# Varying an antibody Fv against the bacterial phosphocarrier protein HPr

Target, HPr: MPTHKAVVTASVGLHARPAAVFVRAVTDTGLPVTIAKAGISGVDARSLLQVMAADFHHGCEVELGVNETALNGPASHQEAREALKDLAGLLESQGAP

Starting Fv: VH: QVQLQESGPGLVKPSETLSLTCTVSGFSLSDDFWHWVRQAPGKGLEWLGVIVYNGETNYNTPFTSRLTISVDTSKNQFSLKLSSVTAADTAVYYCARTSFDDNTHWGQGTLVTVSS VL: EIVLTQSPDFQSVTPKEKVTITCRASQSVSKKLHWYQQKPDQSPKLLIKHADELVSGIPSRFSGSGSGTDFTLTINSLEAEDAATYYCQQYKKAKATFGQGTKLEIK

A model of the two together, with the target as the first chain:
């Protein structure tokens, strides 16, 4: 199962506009991305309301993932790894002025 | 200027479905959070639910079996359906907007009376 | 389920007095709390967002404070036009709830 760690850098956490930007980016990948933190099972990162309800605060370390059942060979695994890396970069850029 | 206006029947019979529409001008429904709130006569505000621009909804727990909120982006409208109404559902119904920056806009409210 | 309890339910006040209204949450909402004013036969109006941020156009005699579970709305030097019902509202977990309201009347 492809995964990638990231840190939530938006000062408000994954709420409001930072959350909406992230969820749109996830939707644009076409992949069933999940986002998790310690103590919480991965939530559907395509759902704005689930992402906000999980309360990923500023400074929170998260794990992005794509369920193995959505992947069908080495090329799709590589596509998923690259998408997760890009999404992690997005989360880590939301704190920059 | 953003304006929200509730419309629908002011009188609904018990056991029927209460149906309201909020017409939005000045903003597209393709962004933000869109709420329904009600207030029974002489009582406090009660949040019913929200629809997000992408069609996701979240409902106040007591209403999950009776409430449907939907959006029609072509008409710039969102709507409320509350099934199996009783006299306890008599209230002023407000539609409201919350922006991602937490600015708010409220409709004027419409009284719906549930009576035989 | 997050319950908001306001205090007091009702207060009769004299103009120019300082008025304090409290809101207590059954669990932490951090700073995800708004204060609304509602005058008779009017829609609610947002006064304070994020517990302590005064909304543009709202008089500076209004202020908010608190975080977590205990929040306060303060009106310094009450004016007659401030007679209204005040509500706190939380929006943590992508669901909202309102406090039961605090009605202020002018003596």

The site on HPr combines helical residues (R17, A20, R24, L48, L49, Q50, M52 and A53) with loop residues (V12, H15, A16, S47 and D55). It offers both nonpolar surface and charged groups. In the starting Fv, the heavy-chain CDRs meet the stretches from R17 to R24 and from S47 to M52, while the light chain reaches H15, L49 and D55.

All structures and binding outcomes here are predictions drawn from modeled interfaces, with nothing measured. Numbering is sequential along each chain, and each mutant is compared with the current lead, initially the starting Fv.

## 1. Heavy-chain T57P

T57 sits in CDR-H2 and only grazes HPr L49. Proline here is predicted to be severely damaging, and the Fv can no longer be placed reliably. So slight a contact hardly explains this; more likely, proline's constrained backbone and missing amide hydrogen disturb the loop.

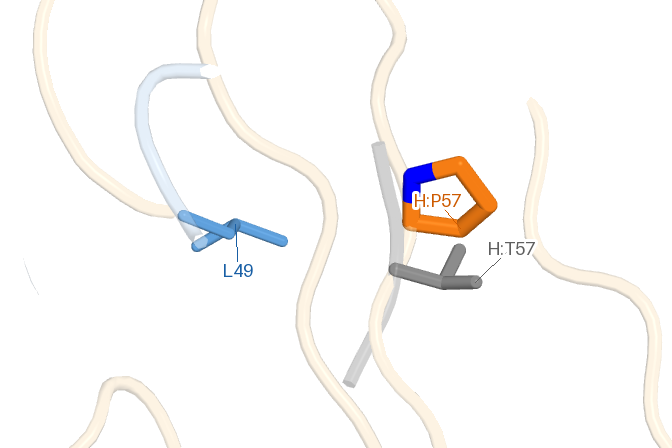
Heavy-chain T57P beside HPr L49, with the old side chain gray, the new one orange and target residues blue. Dashes in these pictures mark polar contacts in a single prediction; the description keeps to bonds found in a majority of the models.

## 2. Heavy-chain V52Y

V52, also in CDR-H2, rests against HPr L49. With tyrosine, computed binding goes down sharply. No dependable binding mode emerges, which suggests that the aromatic ring is too large for the space valine occupies.

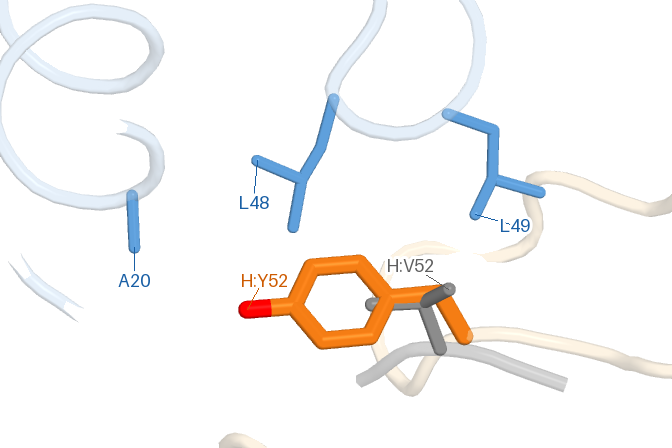
Heavy-chain V52Y with HPr A20, L48 and L49.

## 3. Heavy-chain S30T

S30 in CDR-H1 makes marginal contact with HPr R24. The mutation is predicted to be neutral, so the starting Fv remains the current lead. Threonine has no consistent partner, and light-chain K32 loses its contact with HPr H15 at no apparent cost. Position 30 is probably too peripheral for an extra methyl group to matter.

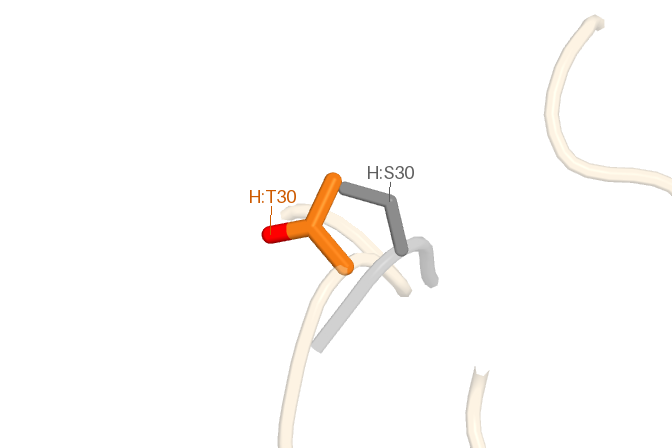
Heavy-chain S30T, with no HPr residue near enough to show.

## 4. Heavy-chain E56W

E56 in CDR-H2 hydrogen-bonds to HPr S47 and the backbone of L48, and lies against S47 and L49. The tryptophan mutant is a far poorer predicted binder, and its placement is uncertain. A carboxylate can accept hydrogen bonds from both a hydroxyl and a backbone amide, so the bulky indole probably removes a polar anchor.

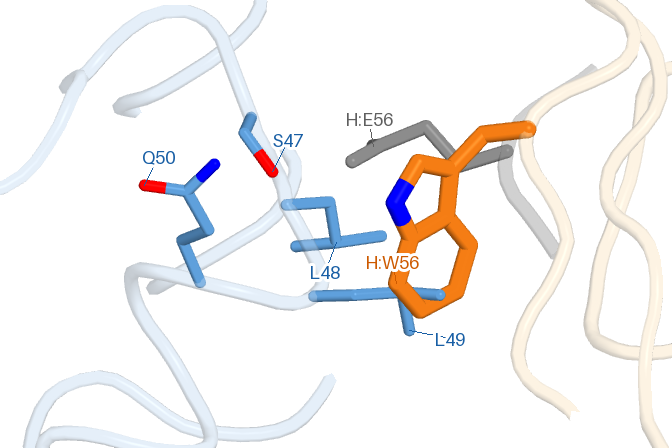
Heavy-chain E56W laid onto the earlier design's pose, with HPr S47, L48, L49 and Q50.

## 5. Heavy-chain F100L

F100 in CDR-H3 leans on HPr R17 and A20. Leucine is predicted to be beneficial, and this mutant becomes the current lead.

L100 keeps both contacts and adds a backbone-to-backbone hydrogen bond with R17. HPr H15 also changes partners, losing light-chain K32 while gaining a hydrogen bond from heavy-chain D102 and a contact with light-chain Y91. The smaller side chain seems to let CDR-H3 settle where its backbone and neighboring residues can engage.

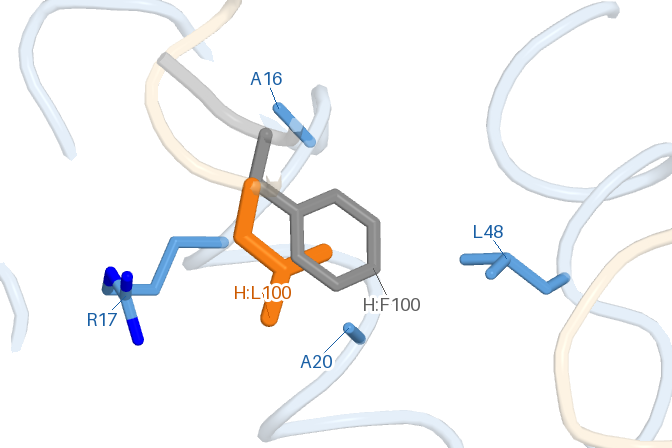
Heavy-chain F100L among HPr A16, R17, A20 and L48.

## 6. Heavy-chain F33I

In the current lead, F33 of CDR-H1 covers HPr A16, L48 and M52. Computed binding goes down with isoleucine, which only brushes M52.

Heavy-chain D101 also loses its salt bridge to HPr R17. New contacts, from heavy-chain D102 to HPr H15 and from light-chain K32 to the HPr M52 backbone, do not compensate. Isoleucine is hydrophobic but apparently lacks the breadth to span this patch.

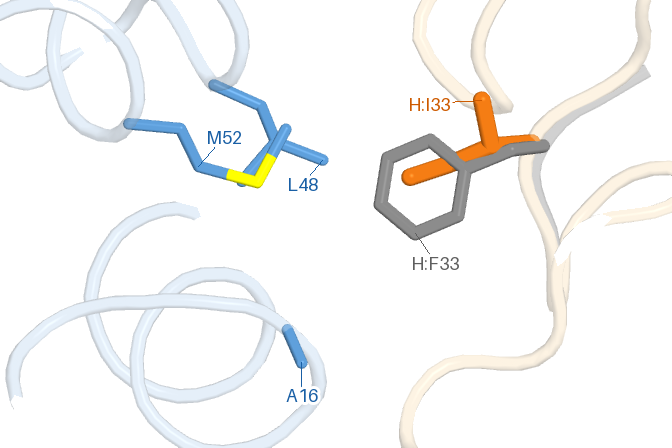
Heavy-chain F33I facing HPr A16, L48 and M52.

## 7. Heavy-chain V52I

This mutation adds one carbon to V52, whose partner is HPr L49. It is predicted to be advantageous, and the current lead now carries heavy-chain V52I/F100L.

I52 reaches HPr L48 as well as L49. Meanwhile, light-chain K92 gains packing against HPr D55, and light-chain A94 loses L49. The likely benefit is fuller coverage of the two leucines without the bulk of tyrosine.

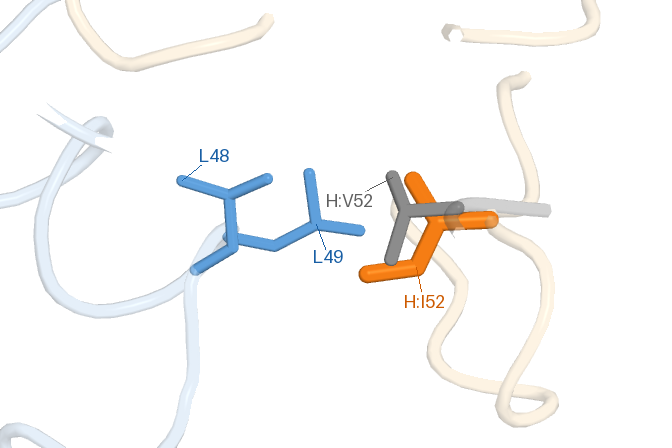
Heavy-chain V52I next to HPr L48 and L49.

## 8. Heavy-chain L100F

L100 contacts HPr R17 and A20 and shares a backbone hydrogen bond with R17. Restoring phenylalanine, now alongside heavy-chain I52, is predicted to be strongly deleterious.

The ring touches HPr R17, A20 and also L48, but the backbone bond disappears. So do the links from heavy-chain F33 to HPr A16 and from heavy-chain D102 and light-chain Y91 to HPr H15. This supports the idea that phenylalanine props the loop away: a larger residue can gain a contact while costing its neighbors theirs.

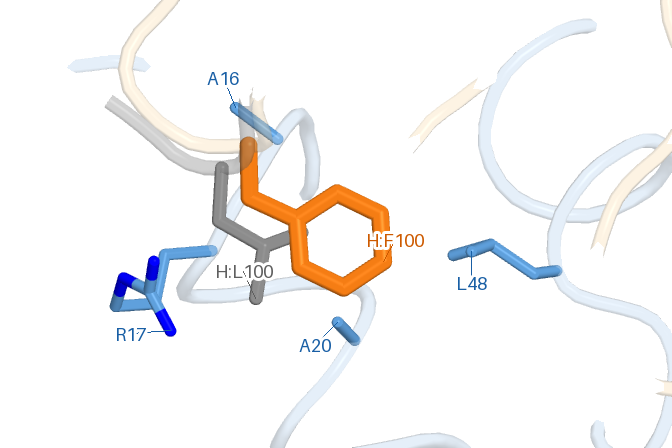
Heavy-chain L100F with HPr A16, R17, A20 and L48.

## 9. Heavy-chain V50S

V50 in CDR-H2 has only a glancing contact with HPr L49. Computed binding drops steeply with serine, and the model gives no trustworthy complex. The direct contact does not explain such a loss. Valine may support the surrounding binder side chains in a way that small, polar serine cannot.

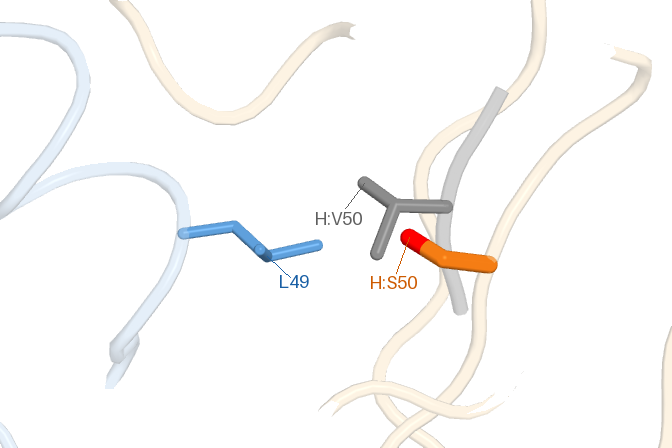
Heavy-chain V50S near HPr L49.

## 10. Heavy-chain I52K

I52 lies across HPr L48 and L49. Lysine is predicted to be highly damaging, leaving the Fv without a well-defined position. The probable cause is the cost of burying a charge against two leucines, which offer nothing to replace its surrounding water.

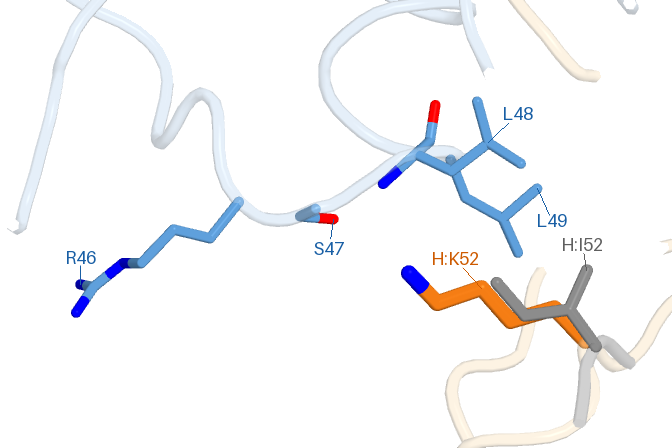
Heavy-chain I52K laid onto the earlier design's pose, with HPr R46, S47, L48 and L49.

## 11. Heavy-chain E56L

E56 bonds to HPr S47 and the L48 backbone while also touching L49. Leucine makes a much poorer predicted binder. The complex adopts a different arrangement, with L56 against HPr G73 and P74, outside the original site. Together with the tryptophan result, this suggests that nonpolar surface cannot replace the hydrogen bonds that orient CDR-H2.

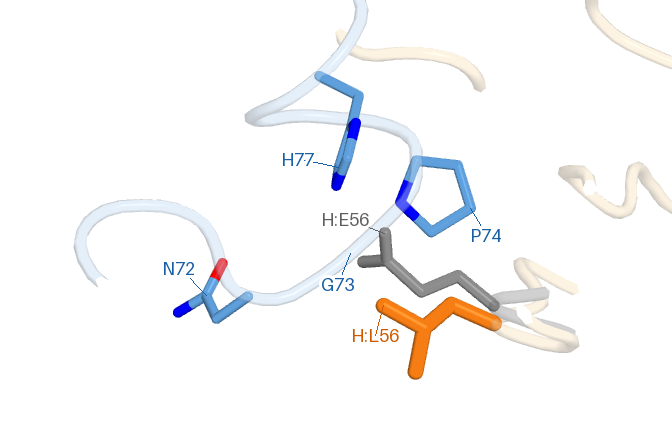
Heavy-chain E56L with the old binder laid onto the new pose, beside HPr N72, G73, P74 and H77.

## 12. Heavy-chain D102R

D102 in CDR-H3 hydrogen-bonds to HPr H15. Reversing its charge is predicted to be deleterious.

The Fv shifts, and arginine forms a salt bridge with HPr D55 and a hydrogen bond to the A53 backbone. Heavy-chain F33, V50 and Y53 pick up HPr A53, L49 and L48, respectively. However, F33 leaves A16 and L48, and heavy-chain L100 loses its backbone bond to HPr R17. The new interactions appear to be worth less than those they displace.

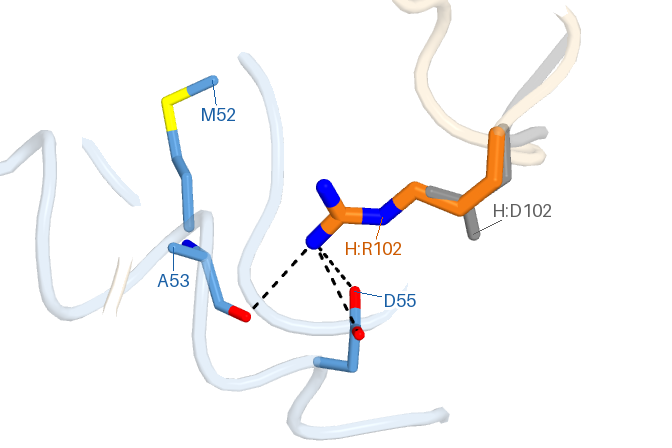
Heavy-chain D102R with the old binder laid onto the new pose, beside HPr M52, A53 and D55.

## 13. Light-chain Y91W

Y91 in CDR-L3 sits against HPr H15. With tryptophan, computed binding goes up markedly, and the mutation joins heavy-chain V52I/F100L in the current lead.

W91 keeps H15 and extends to HPr M52. Light-chain K32 trades a salt bridge with HPr D55 for contact with H15 and a hydrogen bond to the V12 backbone. Light-chain A94 regains HPr L49 and gives up A53, while light-chain K92 loses its packing against D55. The larger ring plausibly helps by bridging H15 and the hydrophobic patch, though these rearrangements may contribute.

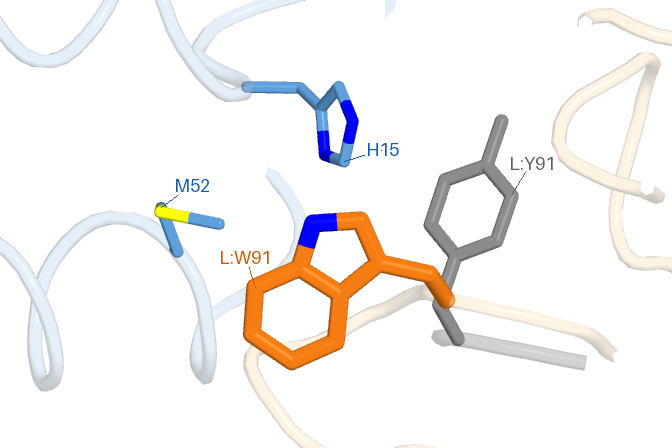
Light-chain Y91W with HPr H15 and M52.

## 14. Light-chain K32S

K32 in CDR-L1 now touches HPr V12 and H15 and hydrogen-bonds to the V12 backbone. Serine is predicted to be tolerated, with no clear gain, so the current lead keeps lysine. S32 makes no persistent contact with the target. Perhaps the lysine's interactions only just repay the cost of immobilizing a long, solvated side chain.

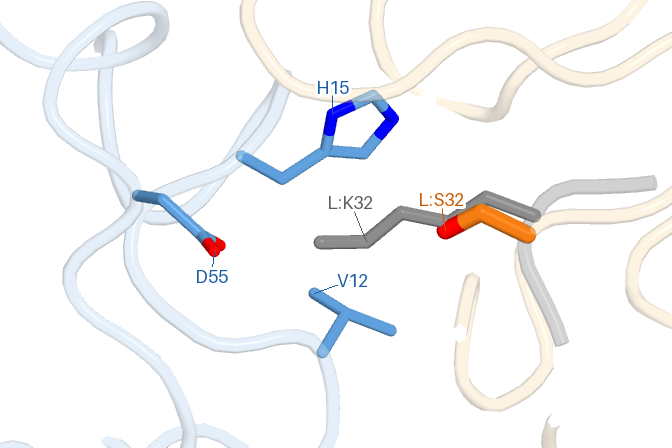
Light-chain K32S with HPr V12, H15 and D55.

## 15. Heavy-chain I52P

Here proline replaces the isoleucine that contacts HPr L48 and L49. The result is a far poorer predicted binder.

P52 still touches both leucines. Heavy-chain F33 loses HPr L49, while heavy-chain Y53 gains L48 and light-chain K92 gains packing against D55. These exchanges do not readily explain the size of the loss. Proline may strain CDR-H2 or fill the space less snugly.

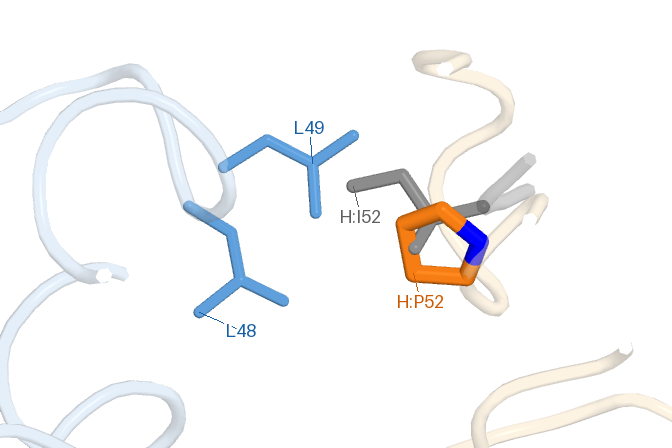
Heavy-chain I52P against HPr L48 and L49.

## 16. Heavy-chain F33H

F33 now spans HPr A16, L48, L49 and M52. Histidine is predicted to be very damaging. It retains only M52, and light-chain A94 also loses HPr L49. Since neither isoleucine nor this smaller, polar ring substitutes, the position seems to need both breadth and hydrophobicity.

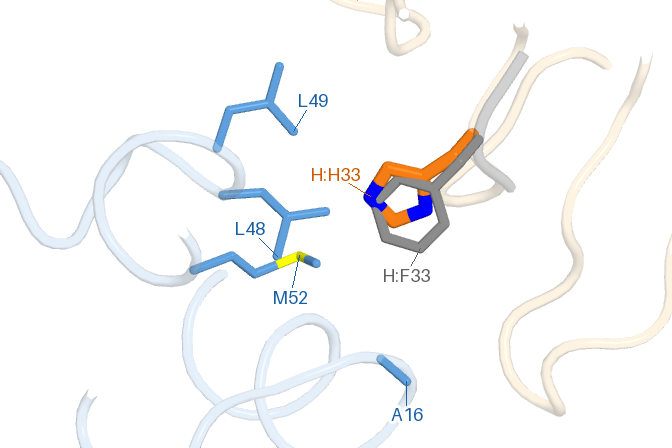
Heavy-chain F33H with HPr A16, L48, L49 and M52.

## 17. Heavy-chain D102N

D102, the hydrogen-bond partner of HPr H15, becomes an uncharged amide of similar size. Computed binding goes down a long way.

N102 finds no stable partner. Other interactions vanish too: heavy-chain F33 with HPr A16, the heavy-chain L100 backbone bond with R17, and light-chain W91 with H15. Arginine caused some of the same losses, so the carboxylate probably helps seat this whole region.

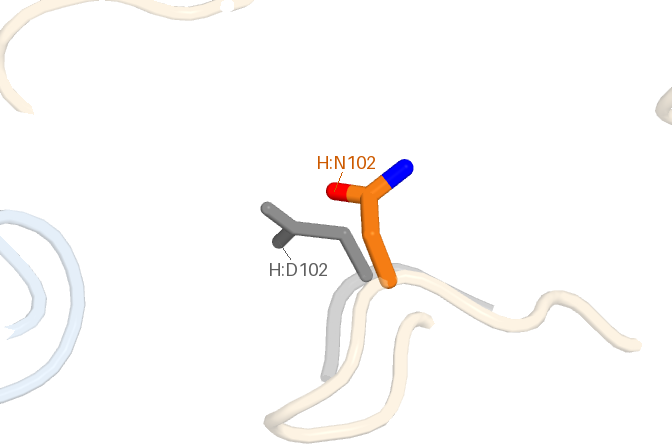
Heavy-chain D102N with the old binder laid onto the new pose and no HPr residue near enough to show.

## 18. Heavy-chain D101W

D101 in CDR-H3 forms a salt bridge with HPr R17. Tryptophan is predicted to be deleterious. It still lies against R17, but contact between indole and arginine apparently does not make up for the lost charge pair.

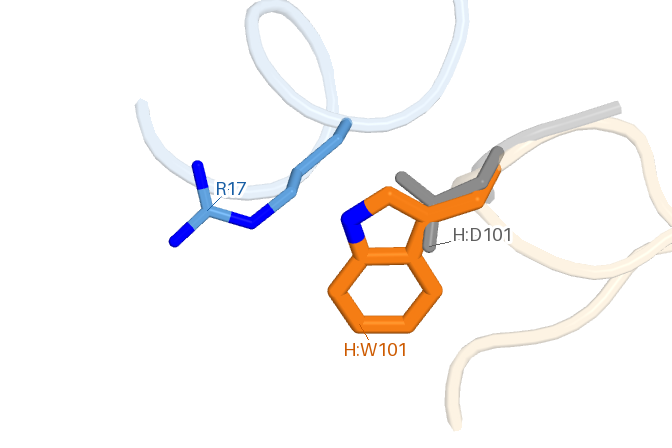
Heavy-chain D101W beside HPr R17.

## The resulting design and what HPr wants

The best design of the series combines heavy-chain V52I/F100L with light-chain Y91W. It is a far better predicted binder than the starting Fv, and its interface is modeled with confidence.

Final Fv: VH: QVQLQESGPGLVKPSETLSLTCTVSGFSLSDDFWHWVRQAPGKGLEWLGVIIYNGETNYNTPFTSRLTISVDTSKNQFSLKLSSVTAADTAVYYCARTSLDDNTHWGQGTLVTVSS VL: EIVLTQSPDFQSVTPKEKVTITCRASQSVSKKLHWYQQKPDQSPKLLIKHADELVSGIPSRFSGSGSGTDFTLTINSLEAEDAATYYCQQWKKAKATFGQGTKLEIK

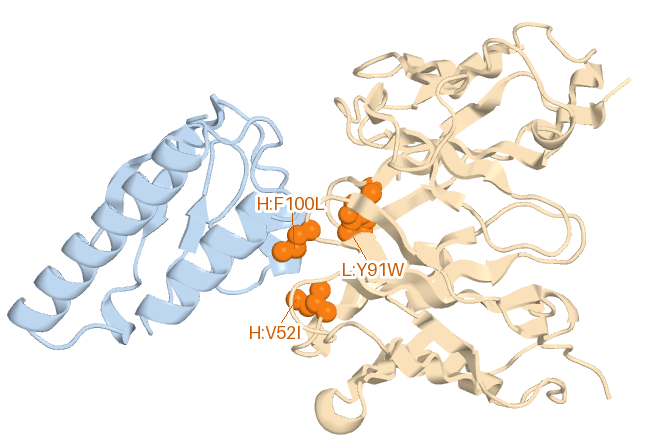
The final complex, with HPr pale blue, the Fv pale orange and side chains that differ from the start as orange spheres.

The predictions favor closely fitted hydrophobic coverage of HPr L48, L49 and M52. That means phenylalanine at heavy-chain 33, isoleucine at heavy-chain 52, and tryptophan at light-chain 91, where it also reaches HPr H15. At heavy-chain 100, the smaller leucine is preferred to phenylalanine, probably because it lets the backbone meet HPr R17.

Around this core, they favor acidic heavy-chain residues: E56 for HPr S47 and the L48 backbone, D101 for R17, and D102 for H15. Salt bridges from heavy-chain D31 to HPr R24 and from light-chain K92 to HPr D55 are also present, though no mutant tests them. Heavy-chain 30 and light-chain 32 each tolerate the one substitution tried.

The predictions argue against proline at heavy-chain 52 or 57, a bulky ring or a charge at 52, serine at 50, smaller side chains at 33, and replacing the carboxylates at 56, 101 or 102.